A binder for the large ribosomal subunit protein eL31 of Thermoprotei faced a chemically mixed site. Its β-strands offered hydrophobic side chains interspersed with arginine and lysine, so a partner had to cover nonpolar surface while accommodating positive charge. The binder here was a 122-residue nanobody. All structures and outcomes were computed from predicted interfaces, not measured.

Target sequence: MSEEGKITRSIHVIPLKRVYWGRRTNRADRAVRLIRKYVRRHFKEAEKIIIDPAVNEYVWSRSREKPPRRVIVEIRFDKEEKTAKVLLIRSSKAKIMSANSK

Starting nanobody: QVQLVESGGGSAQPGGSLRLSCAVSGSSIFTIDMGWFRQAPGKQRELVARINIPINKPNYADSVKGRFTISRDNGWNTVYLQSNSLKPEDSAVYYCNVLVFDEETRDLFLYWGQGTQVTVSS

Modelled complex:
Amino acid sequence: MSEEGKITRSIHVIPLKRVYWGRRTNRADRAVRLIRKYVRRHFKEAEKIIIDPAVNEYVWSRSREKPPRRVIVEIRFDKEEKTAKVLLIRSSKAKIMSANSK
Amino acid sequence: QVQLVESGGGSAQPGGSLRLSCAVSGSSIFTIDMGWFRQAPGKQRELVARINIPINKPNYADSVKGRFTISRDNGWNTVYLQSNSLKPEDSAVYYCNVLVFDEETRDLFLYWGQGTQVTVSS
């Protein structure tokens, strides 16, 4: 993690696959809720969580019933405003230095 | 540009200890995941230990759980594998493996180290 002034920045891989354990009809809604719960769990000082629209667009991109099984995000936490902002990382495969990882 | 430096291998007696280190450096990078895989002659490379950097969450292979401890030093993105109660079965080449996000290119990169030999006498 790095800190720039009063804001910390970190990159997270958030697993979403457990939404497939429940009802099919609201999986994308539950995936967005999982993202929010993840932020609450790991950023306990955050009083406000702002999920950038791009994250929602990605989660809903295929259908309400077929969210991605994970999402990669940058979380910017403002310690003074106690606000966590969640931004999408539009990832491809990890490049050239190694094995085919996702 | 990212640089990855491994150190700390060598020989040990059964029940002994070794400490491996893996340092990642570069401008404008965020480390997401760091750890070790190992490969013994004639066997497939297997996960030993890794740590999720942003939440400081370690994960271990069952075969090393309770004996190996992975930890980090925030100053230089350095991770250590403290390998205690070593067994001959732990003999292998240990490879550091690092996933980074490069802020300038906005790409993910997965790096493998050159490997360091760990030998535990039988």
């Amino acid at each position: 993690m790095s800190e720039e002034g009063k804001i910390t920045r970190s990159i997270h891989v958030i697993p979403l696959k457990r939404v497939y354990w429940g009802r099919r009809t609201n999986r994308a809604d539950r995936a967005v809720r999982l993202i929010r719960k993840y932020v609450r769990r790991h950023f306990k000082e955050a009083e406000k969580i702002i999920i950038d629209p791009a994250v929602n667009e990605y989660v809903w991109s295929r259908s309400r019933e077929k969210p991605p099984r994970r999402v990669i995000v940058e979380i910017r936490f403002d310690k003074e405003e106690k606000t966590a902002k969640v931004l999408l990382i539009r990832s491809s495969k990890a490049k050239i230095m190694s094995a085919n990882s996702k | 540009q990212v640089q990855l430096v491994e150190s700390g291998g060598g020989s040990a007696q059964p029940g002994g200890s070794l400490r491996l280190s893996c340092a990642v450096s570069g401008s404008s990078i965020f480390t997401i995941d760091m750890g070790w895989f190992r490969q013994a002659p004639g066997k497939q490379r297997e996960l030993v230990a890794r740590i999720n950097i942003p939440i400081n969450k370690p994960n271990y292979a069952d075969s090393v759980k309770g004996r190996f401890t992975i930890s980090r030093d925030n100053g230089w993105n350095t991770v250590y594998l403290q390998s205690n109660s070593l067994k001959p079965e732990d003999s292998a080449v240990y490879y550091c493996n690092v996933l980074v996000f490069d802020e300038e290119t906005r790409d993910l990169f997965l790096y493998w180290g050159q490997g360091t030999q760990v030998t535990v006498s039988s």

Numbering ran sequentially along each chain, without an antibody scheme. At the outset, the binder's CDR1 lay against target Arg9 and Ile11, CDR2 met His12 and His42, and CDR3 reached from Arg9 across Ile89 to the strand carrying Lys95 and Met97. Each trial was compared with the reference, the best design up to that point.

## Trial 1: F30W

The F30W variant's affinity was estimated to be close to that of the reference. In CDR1, Phe30 rested against target Arg9 and Ile11, and tryptophan met the same pair. The larger ring found no new partner, and phenylalanine stayed.

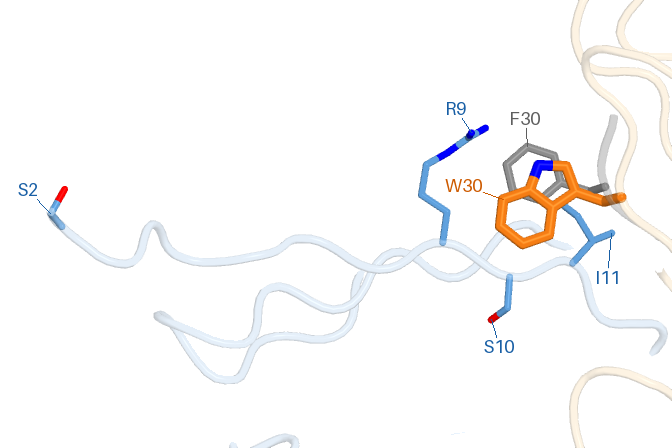
F30W beside target Arg9 and Ile11, with the old side chain gray, the new one orange and target residues blue. Only one of the repeated predictions is pictured each time, with dashes for its possible hydrogen bonds; some don't hold up in repeat predictions, and the text doesn't count them.

## Trial 2: Y111W

The Y111W variant was predicted to bind better. At the end of CDR3, Tyr111 had touched only target Met97, whereas tryptophan also covered Ser98 and Ala99. The broader indole presumably buried more of this uncharged stretch. This variant became the reference.

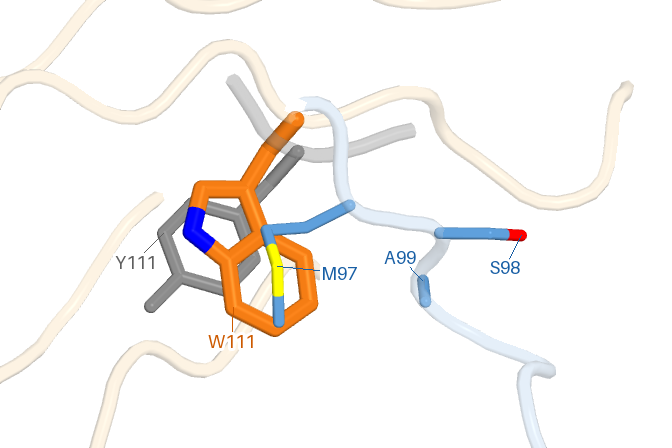
Y111W with target Met97, Ser98 and Ala99.

## Trial 3: D107E

In the model, D107E appeared to leave binding no better or worse. Asp107 in CDR3 formed a salt bridge with target Lys95, and glutamate kept it while also lying against the lysine. The extra methylene seemed to add little, and the reference stood.

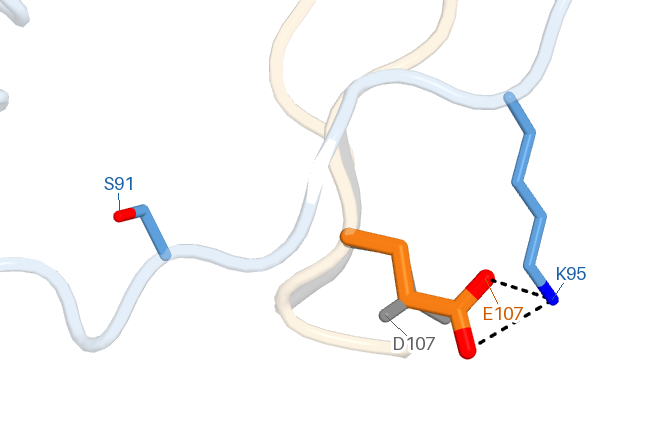
D107E near target Ser91 and Lys95.

## Trial 4: F101L and L110A

Together, F101L and L110A lowered the estimated affinity. Phe101 in CDR3 had spanned target Ile11 and Ile89, but leucine reached only Ile89. Ala110 preserved Leu110's backbone hydrogen bonds to target Lys95 and Met97.

Elsewhere, the binder's Pro54 and Ile55 lost the two target histidines. Its Glu103 and Arg106 gained salt bridges to target Arg76 and Glu74, respectively, although Arg106 also approached the like-charged Arg9. The new ion pairs apparently could not repay the lost packing, and neither mutation was kept.

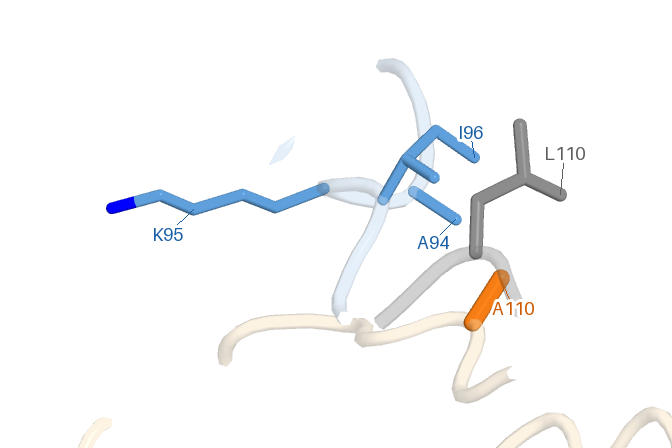
L110A with target Ala94, Lys95 and Ile96.

## Trial 5: D33N and F109Y

The variant with D33N and F109Y was predicted to bind better. Position 33 in CDR1 had no persistent target contact as either residue, and Tyr109 in CDR3 lay against target Lys95 and Met97 just as phenylalanine had. The contacts did not explain the gain or assign it to either mutation. Both entered the reference.

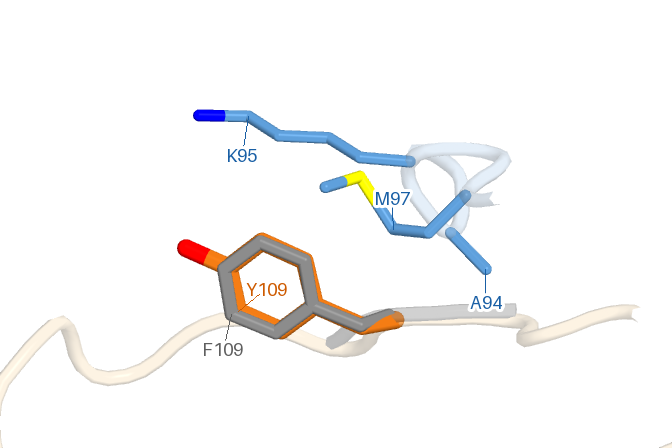
F109Y with target Ala94, Lys95 and Met97.

## Trial 6: L99G and F101S

As modelled, L99G with F101S appeared to leave the binder far worse at binding. In CDR3, Leu99 had only grazed target Val13 and Ala94, while Phe101 had bridged Ile11 and Ile89. The variant could not be placed reliably on the target. Removing two hydrophobic side chains may have stripped the interface or loosened the loop, and the pair was dropped.

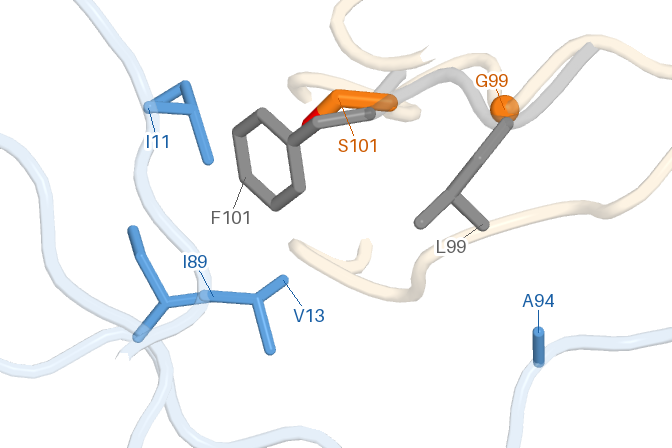
L99G and F101S, laid onto the earlier design's pose, near target Ile11, Val13, Ile89 and Ala94.

## Trial 7: E103D and D107E

Affinity with E103D and D107E was estimated to exceed that of the reference. In CDR3, the shorter Asp103 retained the salt bridge to target Arg9. Asp107 had hydrogen-bonded to target Ser91 and paired with Lys95, whereas Glu107 simply rested against Lys95.

Losing polar contacts hardly explained a gain. D107E alone had been neutral, which hinted at Asp103 or the combination, but that test had used an earlier reference. Both mutations were carried forward.

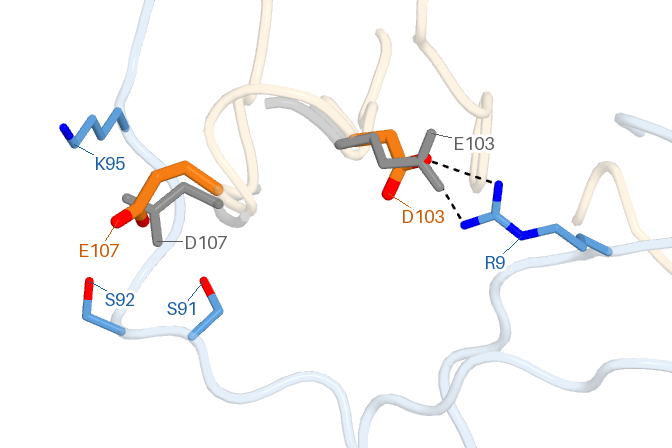
E103D and D107E with target Arg9, Ser91, Ser92 and Lys95.

## Trial 8: L99M and R106M

The variant carrying L99M and R106M was predicted to bind far worse. Met99 still brushed target Val13 but lost Ala94. Arg106 in CDR3 had sat close to target Arg9, while methionine made no lasting contact. Relieving that apparent repulsion might have been expected to help, and the small contact changes left the drop unexplained. The reference stood.

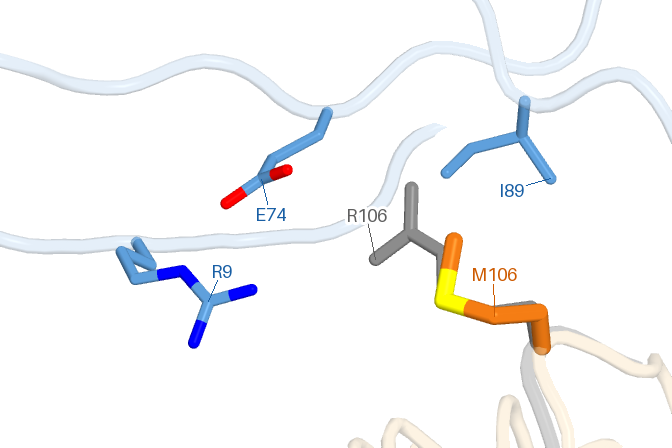
R106M near target Arg9, Glu74 and Ile89.

## Trial 9: R106D and W111F

In the model, R106D with W111F weakened binding. Asp106 only skimmed target Ser91 and formed no salt bridge with Arg9. Phe111 held target Met97 but gave up Ser98 and Ala99, the contacts tryptophan had added. That loss was a plausible cause, though not an isolated one, and both mutations were discarded.

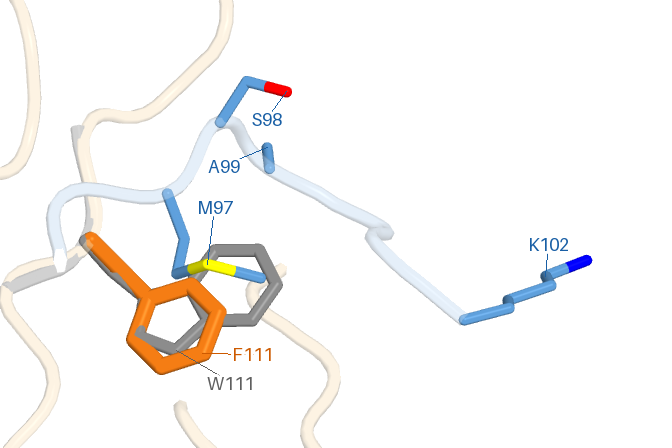
W111F with target Met97, Ser98 and Ala99.

## Trial 10: F30L and P54E

With F30L and P54E, estimated affinity fell far below the reference. Phe30 had covered target Arg9 and Ile11, and Pro54 in CDR2 had met His12. No dependable arrangement emerged for the variant. Losing either the aromatic face or proline's rigidity could have been responsible, and neither change was kept.

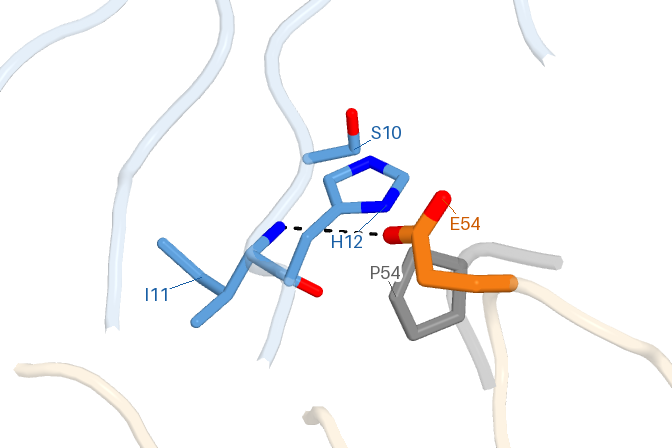
P54E near target Ser10, Ile11 and His12.

## Trial 11: I32L

The I32L variant was predicted to bind worse. Both isomers touched target Ile11 from CDR1, so the contact partner offered no explanation. Isoleucine's β-branched shape may have fitted more snugly or steadied the loop, and it stayed.

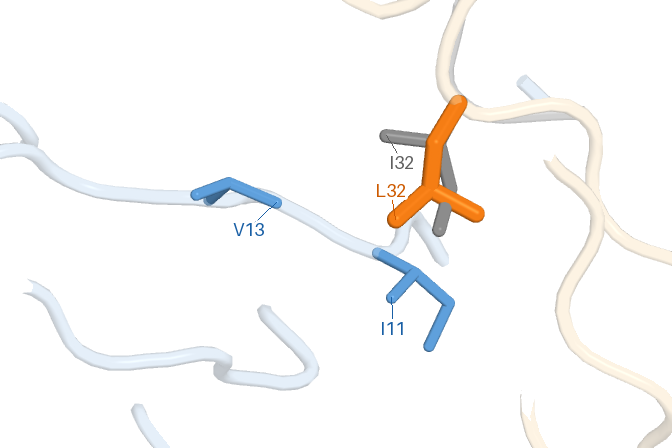
I32L with target Ile11 and Val13.

## Trial 12: R106Y and W111Y

In the model, R106Y with W111Y appeared to make a poorer binder. Tyr106 traded proximity to target Arg9 for a hydrogen bond to the Leu88 backbone and contact with Ile89 and Arg90. Tyr111, however, retreated to target Met97 alone. The smaller ring at 111 may again have cost more than position 106 supplied, and the reference was unchanged.

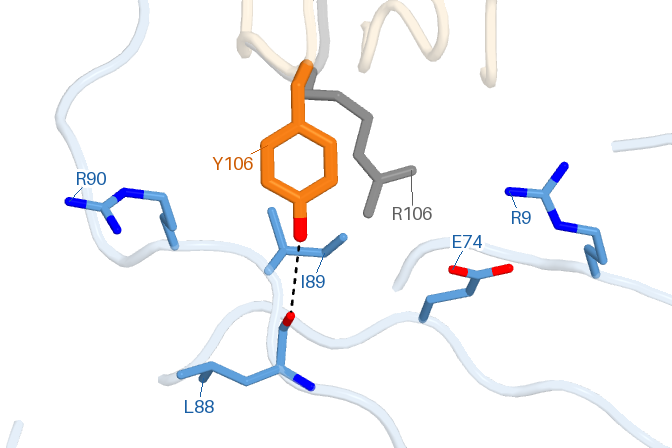
R106Y with target Arg9, Glu74, Leu88, Ile89 and Arg90.

## Trial 13: F101S

The affinity of F101S alone was estimated to be far below that of the reference. With no ring to span target Ile11 and Ile89, the binder had no convincing placement. A small polar side chain presumably could not cover these isoleucines, and this mutation could by itself have accounted for trial 6. Phe101 was retained.

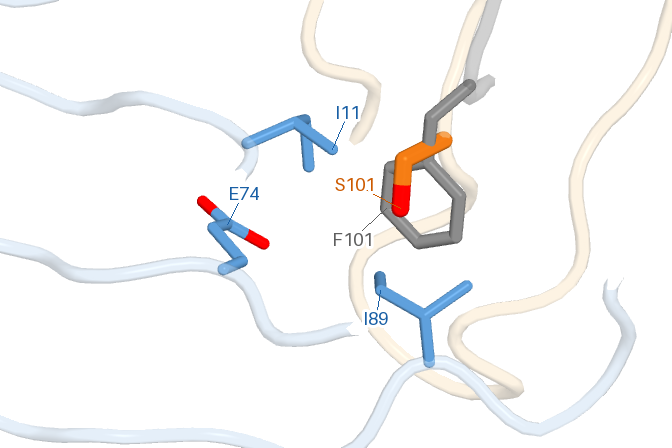
F101S near target Ile11, Glu74 and Ile89.

## Trial 14: L99F

The L99F variant was expected to bind about as well as the reference. Phenylalanine exchanged leucine's marginal contacts with target Val13 and Ala94 for packing against Ile72, and the binder's Leu108 picked up target Ile89. There was apparently room for a ring but no clear benefit, so leucine stayed.

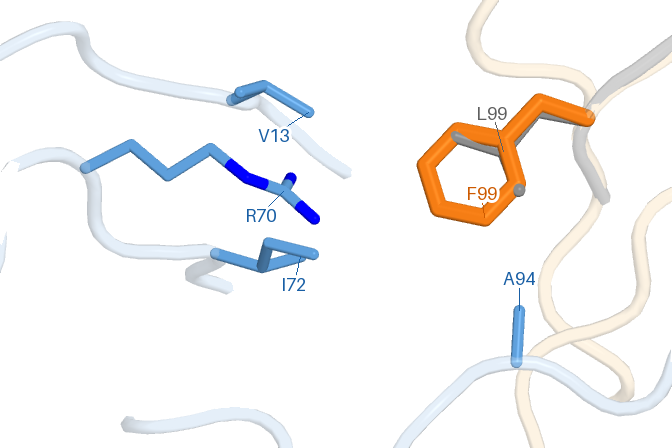
L99F with target Val13, Arg70, Ile72 and Ala94.

## Trial 15: F30Y and L110F

In the model, F30Y with L110F left binding far weaker. Tyr30 kept both target partners and added a hydrogen bond to Arg9. Phe110 preserved the backbone bonds to target Lys95 and Met97 and gained Ala94 and Ile96. These added contacts did not explain the loss, though bulk beside the paired backbones might have caused strain. Both were rejected.

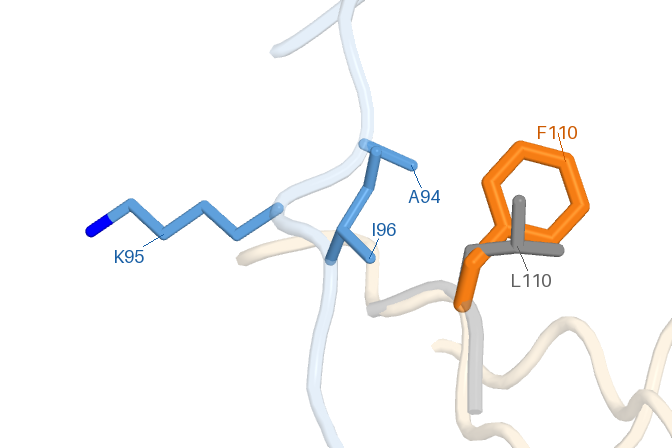
L110F with target Ala94, Lys95 and Ile96.

## Trial 16: F101S and Y109R

Estimated affinity with F101S and Y109R was far lower than the reference's, and the complex could not be modelled with confidence. Phe101 had covered the two target isoleucines, and Tyr109 had covered Lys95 and Met97. Arginine beside a lysine might be unfavorable, but F101S alone had done comparable damage, so Y109R could not be judged. Neither was kept.

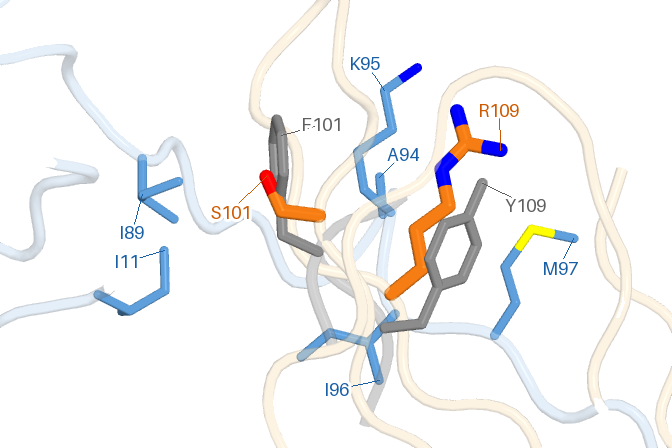
F101S and Y109R near target Ile11, Ile89, Lys95 and Met97.

## Trial 17: P54Q and R106N

The variant with P54Q and R106N was predicted to bind far worse. Gln54 retained target His12 and added Ile11, while Asn106 left Arg9 and made only glancing contact with target Arg90 and Ser91. Nothing there accounted for so large a drop, though either original residue may have supported its loop's shape. The reference stood.

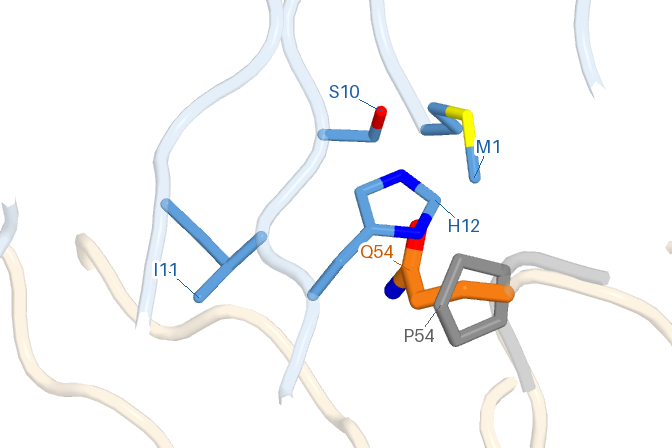
P54Q with target Ser10, Ile11 and His12.

## Trial 18: E107F and L108W

As modelled, E107F with L108W appeared to leave the binder far worse at binding, with its position on the target uncertain. Glu107 had lain against target Lys95, while Leu108 had touched Ser91 and Ala94 and hydrogen-bonded to the Lys95 backbone. Two adjacent large rings may have crowded this part of CDR3, and both were dropped.

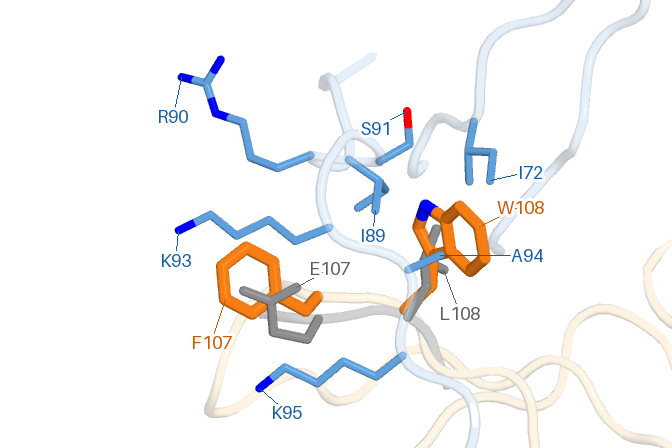
E107F and L108W near target Ile89, Ser91, Ala94 and Lys95.

## The final design

The best design overall came from trial 7 and carried D33N, E103D, D107E, F109Y and Y111W. It was predicted to bind far better than the starting nanobody, with moderate confidence in the modelled interface.

Final sequence: QVQLVESGGGSAQPGGSLRLSCAVSGSSIFTINMGWFRQAPGKQRELVARINIPINKPNYADSVKGRFTISRDNGWNTVYLQSNSLKPEDSAVYYCNVLVFDDETRELYLWWGQGTQVTVSS

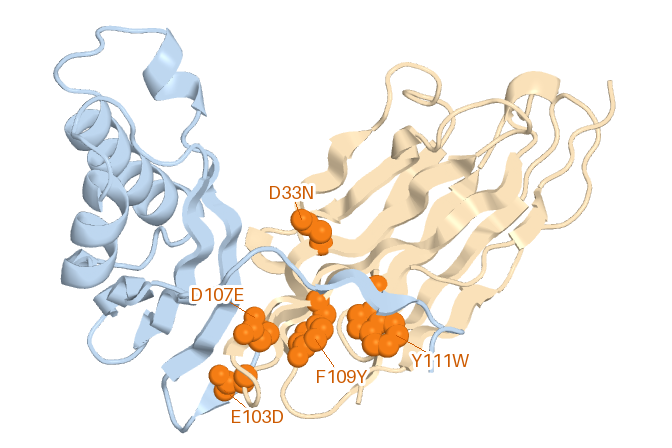
The final complex, with the target pale blue, the binder pale orange and side chains that differ from the start as orange spheres.

## What this target wants

The predictions favored a CDR3 running alongside target residues 95 to 99, held by backbone hydrogen bonds from the binder's Leu108, Leu110 and Trp112. The clearest side-chain preferences were for tryptophan at binder position 111, covering target Met97 through Ala99, and phenylalanine at 101, spanning Ile11 and Ile89. Around target Ile11, they also favored isoleucine at binder position 32 and accepted phenylalanine or tryptophan at 30.

The best model placed Asp103 against target Arg9, and Glu107 and Tyr109 against Lys95, although these residues, like Asn33, were adopted only in pairs.

The predictions argued against a small polar residue at 101, a smaller ring at 111 and leucine at 32. They also suggested caution about adding bulk at 107, 108 or 110 and about replacing Pro54 or Arg106, though those changes were tested only in combination. Neither adding contacts nor removing an apparent charge clash reliably improved predicted binding.